The target is adenosylcobinamide kinase from Eubacteriales, possibly a single domain of it: MIFITGGQAQGKTEFAYSFFQDKDIAAADGRCSGYGEALEAELILHLECYVLRLMQEGTDPAVFAGELIEKNGGAVVVADEIGCGIVPADAFAREYREKDGRVCQKIAAFSDEVYRVVCGLGSRIK

The starting binder is a nanobody, numbered sequentially along its chain: DVQLQASGGGSVQAGGSLRLSCVASQNISNFSSMGWYRQVPGSQRERVALILGPHILYAGSVEGRFTISRDNAKNSIYLQMNNLKPEDSAVYYCRAQYRGPYWGQGTQVTVSS

Folding the sequences together gives this model.
């Protein structure tokens, strides 16, 4: 698994596609794609949105992270960094920040390579 | 429709070597990834080695002992397994990704102490 993280609009998606050398691939987007699609896709975008949707549905996002590792351990996974800086006042937003952090830690610990993208530049941090 | 045929399994003593082969029914240069997984009965499938574009990924437990390679002319990938250990005993599966996953039949590897 390759895990790619960084702030919003830092060029993570373009960096992630570079791993596939212009090949036609299946991508699952956490903003709109089903959870089953993520288990079979070459590229998983917006992991943080899958976490949010699972929380809103009352499902533990860590269970989903475990399924990704088990069933799709070769995927390239992209997540926006959330929860940097000021702690949110809303209890749900604090829980989201915590659960997303736990999921990203689990994915990063499993991943062979981890990248942080800043201003379109990918730096390998694992 | 992608068909994968894995072969080269067998029984060896610890410290021995085996070479697995996987032949695809089509041009493997079209695949986004191709590699090897293994499974011990009652356990989850484990990724062993994967070719993903210019990147080659290995499980930490096989690093330095196993080598994945590709032959586009033969539509094949190989897994060279050196210094085999009893914990490497498993059914080995070839996997290709081509707009979704495709799996080969397993080939048994048994390593005795």

Every structure here, and every gain, loss or lack of change, is computed rather than measured.

What happens when the binder takes P54S and R99Y together? P54, in CDR2, rests against target Q21, while R99, in CDR3, lies against target D24 and forms a salt bridge with it. Predicted binding is reduced, and the variant has no reliable placement on the target. Tyrosine cannot replace the positive charge that pairs with D24, a plausible cause, but the two substitutions cannot be judged separately.

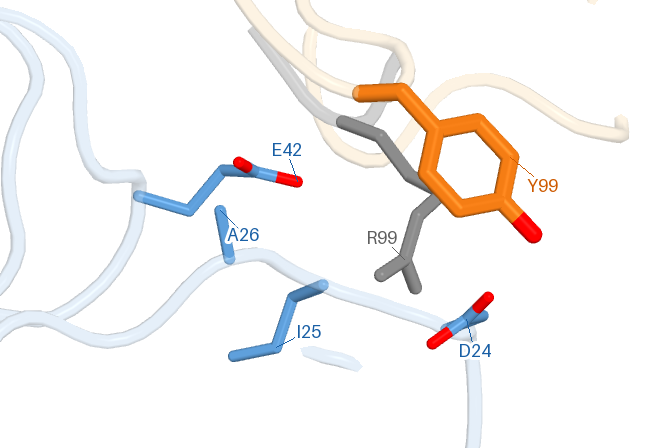
Binder R99Y overlaid on the earlier pose near target D24, I25 and E42, with the old side chain gray, the new one orange and target residues blue. Only one of the repeated predictions is pictured each time, with dashes for its possible hydrogen bonds; the discussion ignores those that don't recur across predictions.

How does S32M fare in CDR1, where the serine hydrogen-bonds to target E42? The substitution is computed to be unfavorable, leaving the binding mode uncertain. Methionine is longer and has no hydroxyl to offer the carboxylate, so either crowding or the lost bond could be responsible.

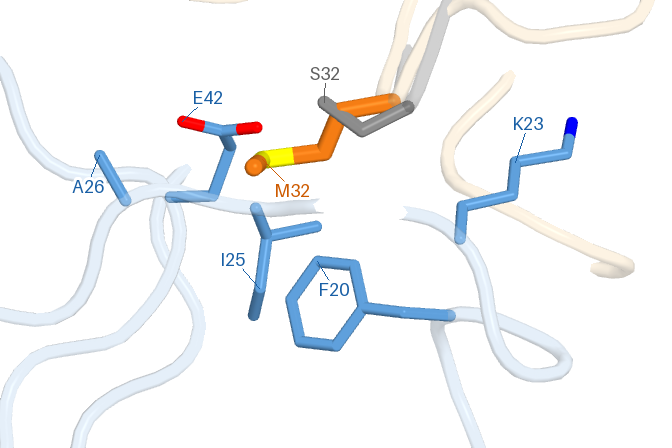
Binder S32M overlaid on the earlier pose near target F20, K23 and E42.

What does H55E do in CDR2, where the histidine leans on target F19 and hydrogen-bonds to target E113? The predicted effect is negative, and no dependable pose emerges. Glutamate probably suits neither neighbor: it has no ring to lay against F19, and its charge would repel E113.

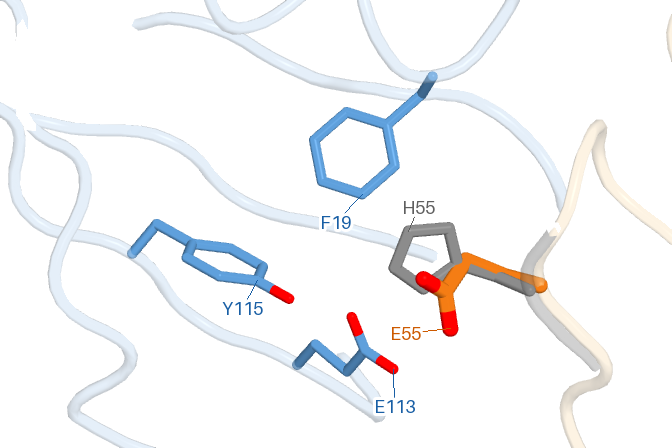
Binder H55E with target F19, E113 and Y115.

What about S32Y, which trades the serine bonded to target E42 for an aromatic residue? Predicted binding is reduced, with the nanobody's position again unresolved. Tyrosine keeps a hydroxyl but holds it much farther from the backbone. Taken with the methionine result, this suggests that the site has little room for a large side chain.

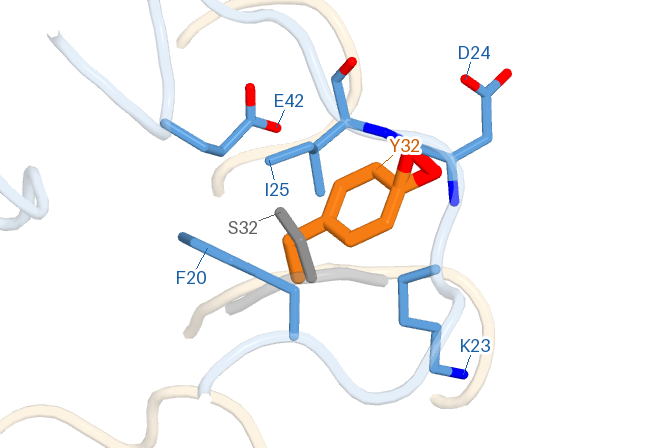
Binder S32Y with target F20, K23 and E42.

How does the interface respond to Q97A in CDR3? The glutamine lies against target E42 and hydrogen-bonds both to it and to the backbone of target E40. The substitution is computed to be favorable, and this variant becomes the running best. Alanine gives up those bonds but still touches E42, and binder G100 gains a backbone hydrogen bond to that glutamate. The shorter side chain may let the loop settle closer, so that its main chain takes over the polar work.

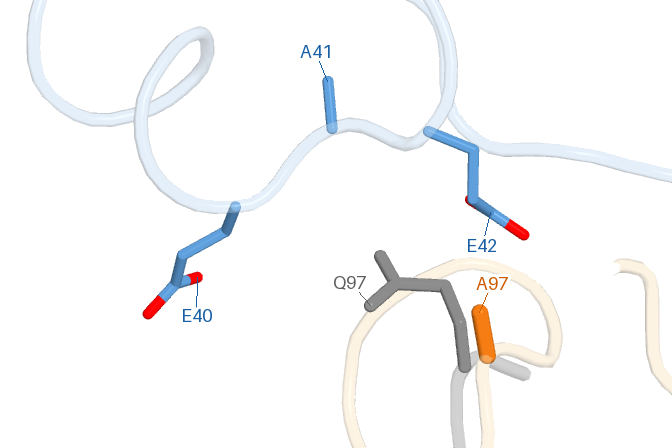
Binder Q97A with target E40, A41 and E42.

With A97 in place, what comes of pairing S32I with R99H? Binder S32 now touches target F20 as well as bonding to E42. Binder R99 lies along target D24 and I25, with a salt bridge to D24 and a backbone hydrogen bond to E42. The predicted effect is strongly negative, and the variant cannot be placed with confidence. Isoleucine adds branched bulk where larger residues have already fared poorly, and histidine is shorter than arginine and usually uncharged. Either or both could explain the loss.

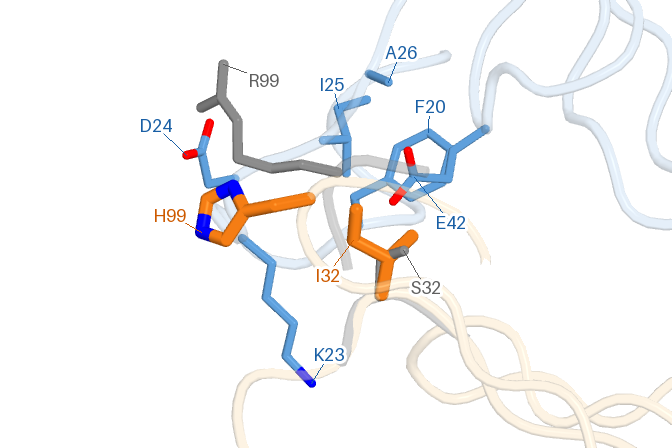
Binder S32I and R99H overlaid on the earlier pose near target F20, D24, I25 and E42.

What follows from combining L52Y and Y98A? L52, in CDR2, sits against the hydrophobic target residues I2 and F20, whereas Y98, in CDR3, only grazes target E42. Predicted binding is greatly reduced, and no clear binding mode remains. A rigid ring with a polar tip may fit poorly where leucine nestles, although removing the tyrosine at 98 could also disturb CDR3.

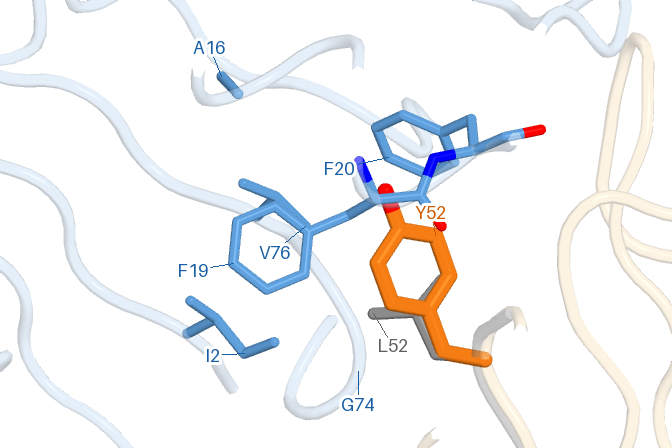
Binder L52Y overlaid on the earlier pose near target I2, F19 and F20.

And what of P54E together with Y98K? The binder's proline rests on target Q21, and its tyrosine makes only glancing contact with target E42. Predicted binding is improved, so both substitutions join A97 in the running best. E54 hydrogen-bonds to Q21, while K98 stays as marginal to E42 as the tyrosine was. A carboxylate is a good acceptor for a glutamine amide, which makes the new bond an attractive explanation, but this variant alone cannot assign the credit.

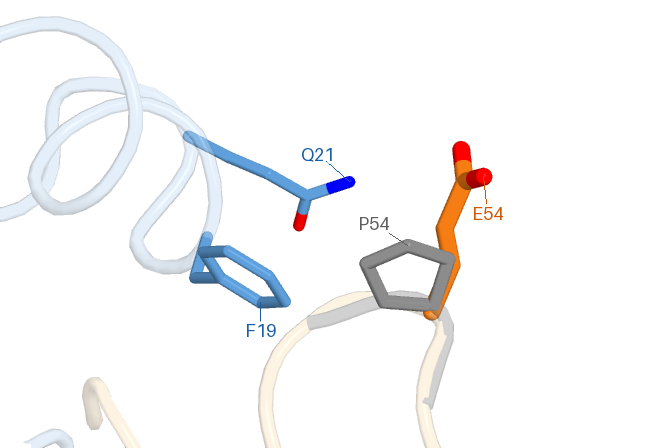
Binder P54E with target F19 and Q21.

What is the effect of G53L in CDR2, where the glycine just brushes target F19 and Q21? It is computed to be unfavorable. The leucine does make contact with target F20, Q21 and K23, but binder F31 loses its backbone hydrogen bond to K23. The added bulk may push CDR1 away from its partner, or the loop may need glycine's flexibility. Extra packing can come at the expense of a contact elsewhere.

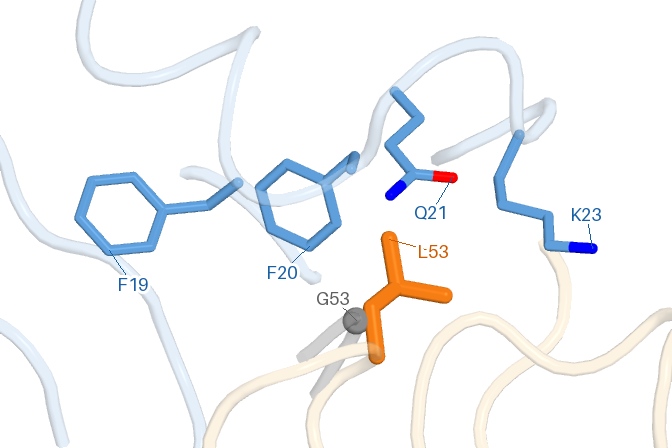
Binder G53L with target F19, F20, Q21 and K23.

How does R95K compare, given that this CDR3 arginine only skims target E40 and N72? Predicted binding is essentially unchanged, and the running best keeps its arginine. Lysine retains a faint contact with N72. The exchange preserves the positive charge at a position that does little at the interface, which probably explains the indifference.

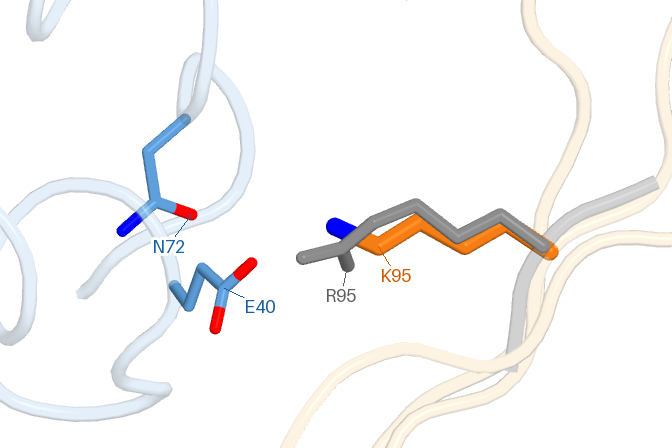
Binder R95K with target E40 and N72.

What does L57R bring to CDR2, where the leucine lies against the acidic target residues D112 and E113? The predicted effect is strongly negative, with no trustworthy pose for the variant. Opposite charges look like a natural match, but nearby acids do not guarantee a salt bridge. Leucine may fill a snug space where arginine's long, charged side chain cannot be accommodated.

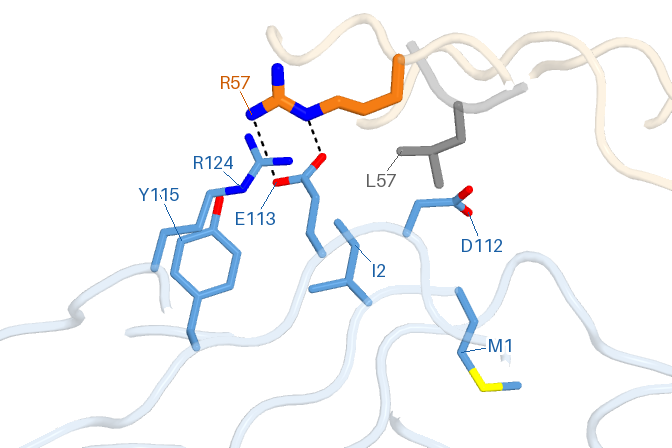
Binder L57R with target I2, D112 and E113.

What happens with G100D, at the CDR3 glycine whose backbone hydrogen-bonds to target E42? Predicted binding is sharply reduced. The aspartate makes no persistent contact with the target, and the bond from binder F31 to target K23 disappears too. A negative charge close to target E40 and E42 is likely repelled, and any side chain here might hinder the loop's close approach.

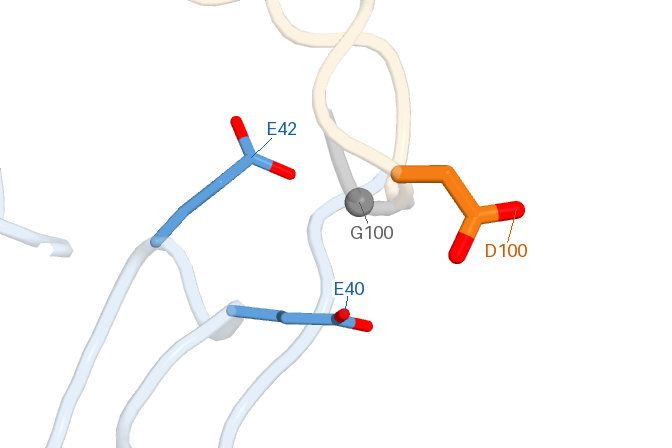
Binder G100D with target E40 and E42.

Where does Y58D lead, replacing a CDR2 tyrosine that hardly reaches target D112? The substitution is computed to be favorable and is carried into the running best. D58 makes a backbone hydrogen bond to D112, even though the two negative side chains are close. Elsewhere, binder S32 gains packing against target F20, framework Y37 bonds to the backbone of target G73, and framework R47 settles against target F110. Binder L50 loses its contact with target G74. These scattered changes suggest that removing the ring lets the nanobody reseat, enough to outweigh the repulsion.

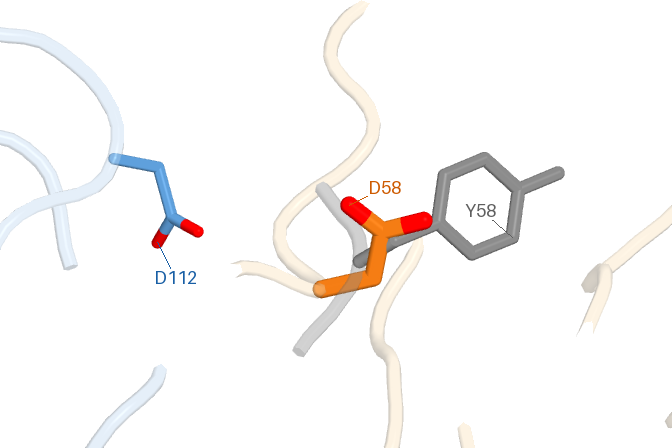
Binder Y58D with target D112.

How does L57R behave in this new background, where the binder's leucine sits against target I2, G74 and D112? It is computed to be highly unfavorable, and the pose again becomes uncertain. The contact with I2 supports the idea of a partly nonpolar site that suits a compact hydrophobic residue better than a charged one.

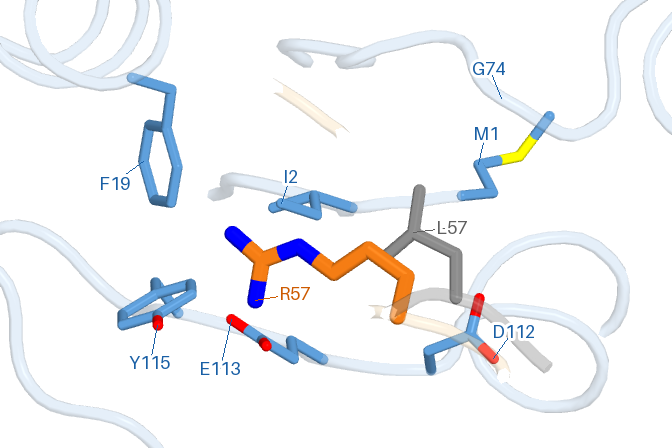
Binder L57R overlaid on the earlier pose near target I2, G74, D112 and E113.

What about F31E in CDR1, where the phenylalanine hydrogen-bonds to target K23 through its backbone? Predicted binding is greatly reduced, and the variant finds no well-defined position. Glutamate could in principle make the same backbone bond, so that contact does not explain the result. The ring may help shape CDR1, or the new charge may be repelled by target D24.

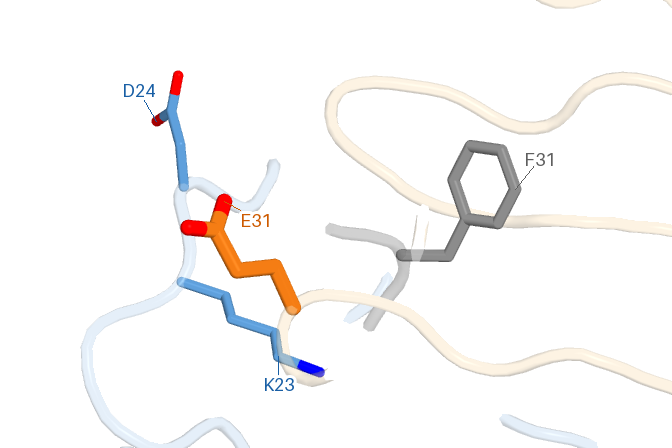
Binder F31E overlaid on the earlier pose near target K23 and D24.

What does K98Y do, restoring the original CDR3 residue in place of a lysine that only brushes target D24 and E42? Predicted binding is about the same, and K98 stays in the running best. Tyrosine touches the same residues just as lightly. This suggests that P54E supplied the earlier gain when the two positions changed together, although the background now also contains D58.

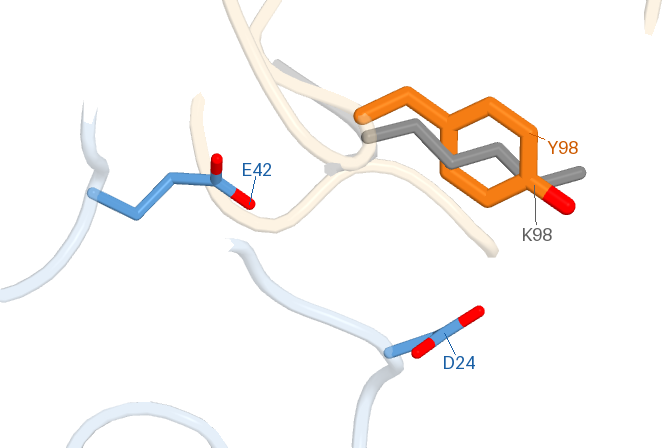
Binder K98Y with target D24 and E42.

The best design overall carries P54E, Y58D, Q97A and Y98K. Its modelled interface is well defined, and its predicted binding is greatly improved over the start.

Its sequence is: DVQLQASGGGSVQAGGSLRLSCVASQNISNFSSMGWYRQVPGSQRERVALILGEHILDAGSVEGRFTISRDNAKNSIYLQMNNLKPEDSAVYYCRAAKRGPYWGQGTQVTVSS

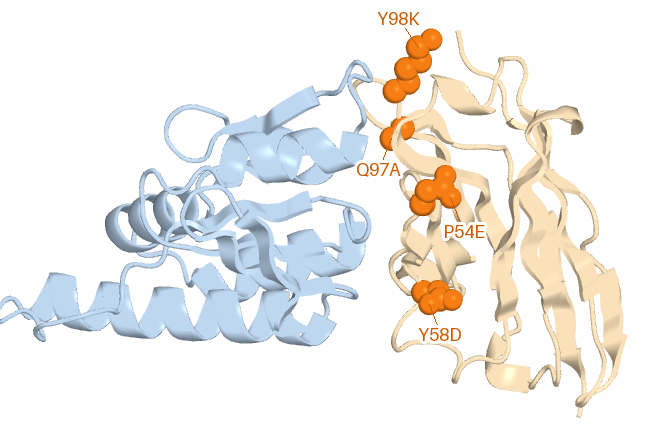
The whole final complex, with the target pale blue, the binder pale orange and the side chains that differ from the start shown as orange spheres.

Against this target, the predictions favor a binder that brings its backbone close to acidic residues and covers the nonpolar surface beside them. In CDR3, that means a small residue at 97 and glycine at 100, allowing main-chain hydrogen bonds to target E42, with P101 against target E40. R99 supplies a long, positive side chain for target D24, though it is only ever replaced alongside another substitution.

In CDR2, the predictions favor leucines at 52 and 57 for the surface around target F19 and I2, glycine at 53, and histidine at 55 for target F19 and E113. Glutamate at 54 appears helpful, though its bond to target Q21 is not a clear feature of the final model. Aspartate is preferred over tyrosine at 58, where the backbones of binder residues 58 and 59 bond to target D112. CDR1 does best with phenylalanine at 31 and a small serine at 32, its backbone holding target K23. The framework contributes as well, with R47 forming a salt bridge to target D112 and Y37 bonding to target G73.

The changes to avoid are added bulk at binder positions 32 and 53, acidic residues at 31, 55 and 100, and arginine at 57. Positions 95 and 98 tolerate the single exchanges tried. Charge alone is a poor guide here, since arginine at 57 is computed to be unfavorable beside target D112 while aspartate at 58 is computed to be favorable.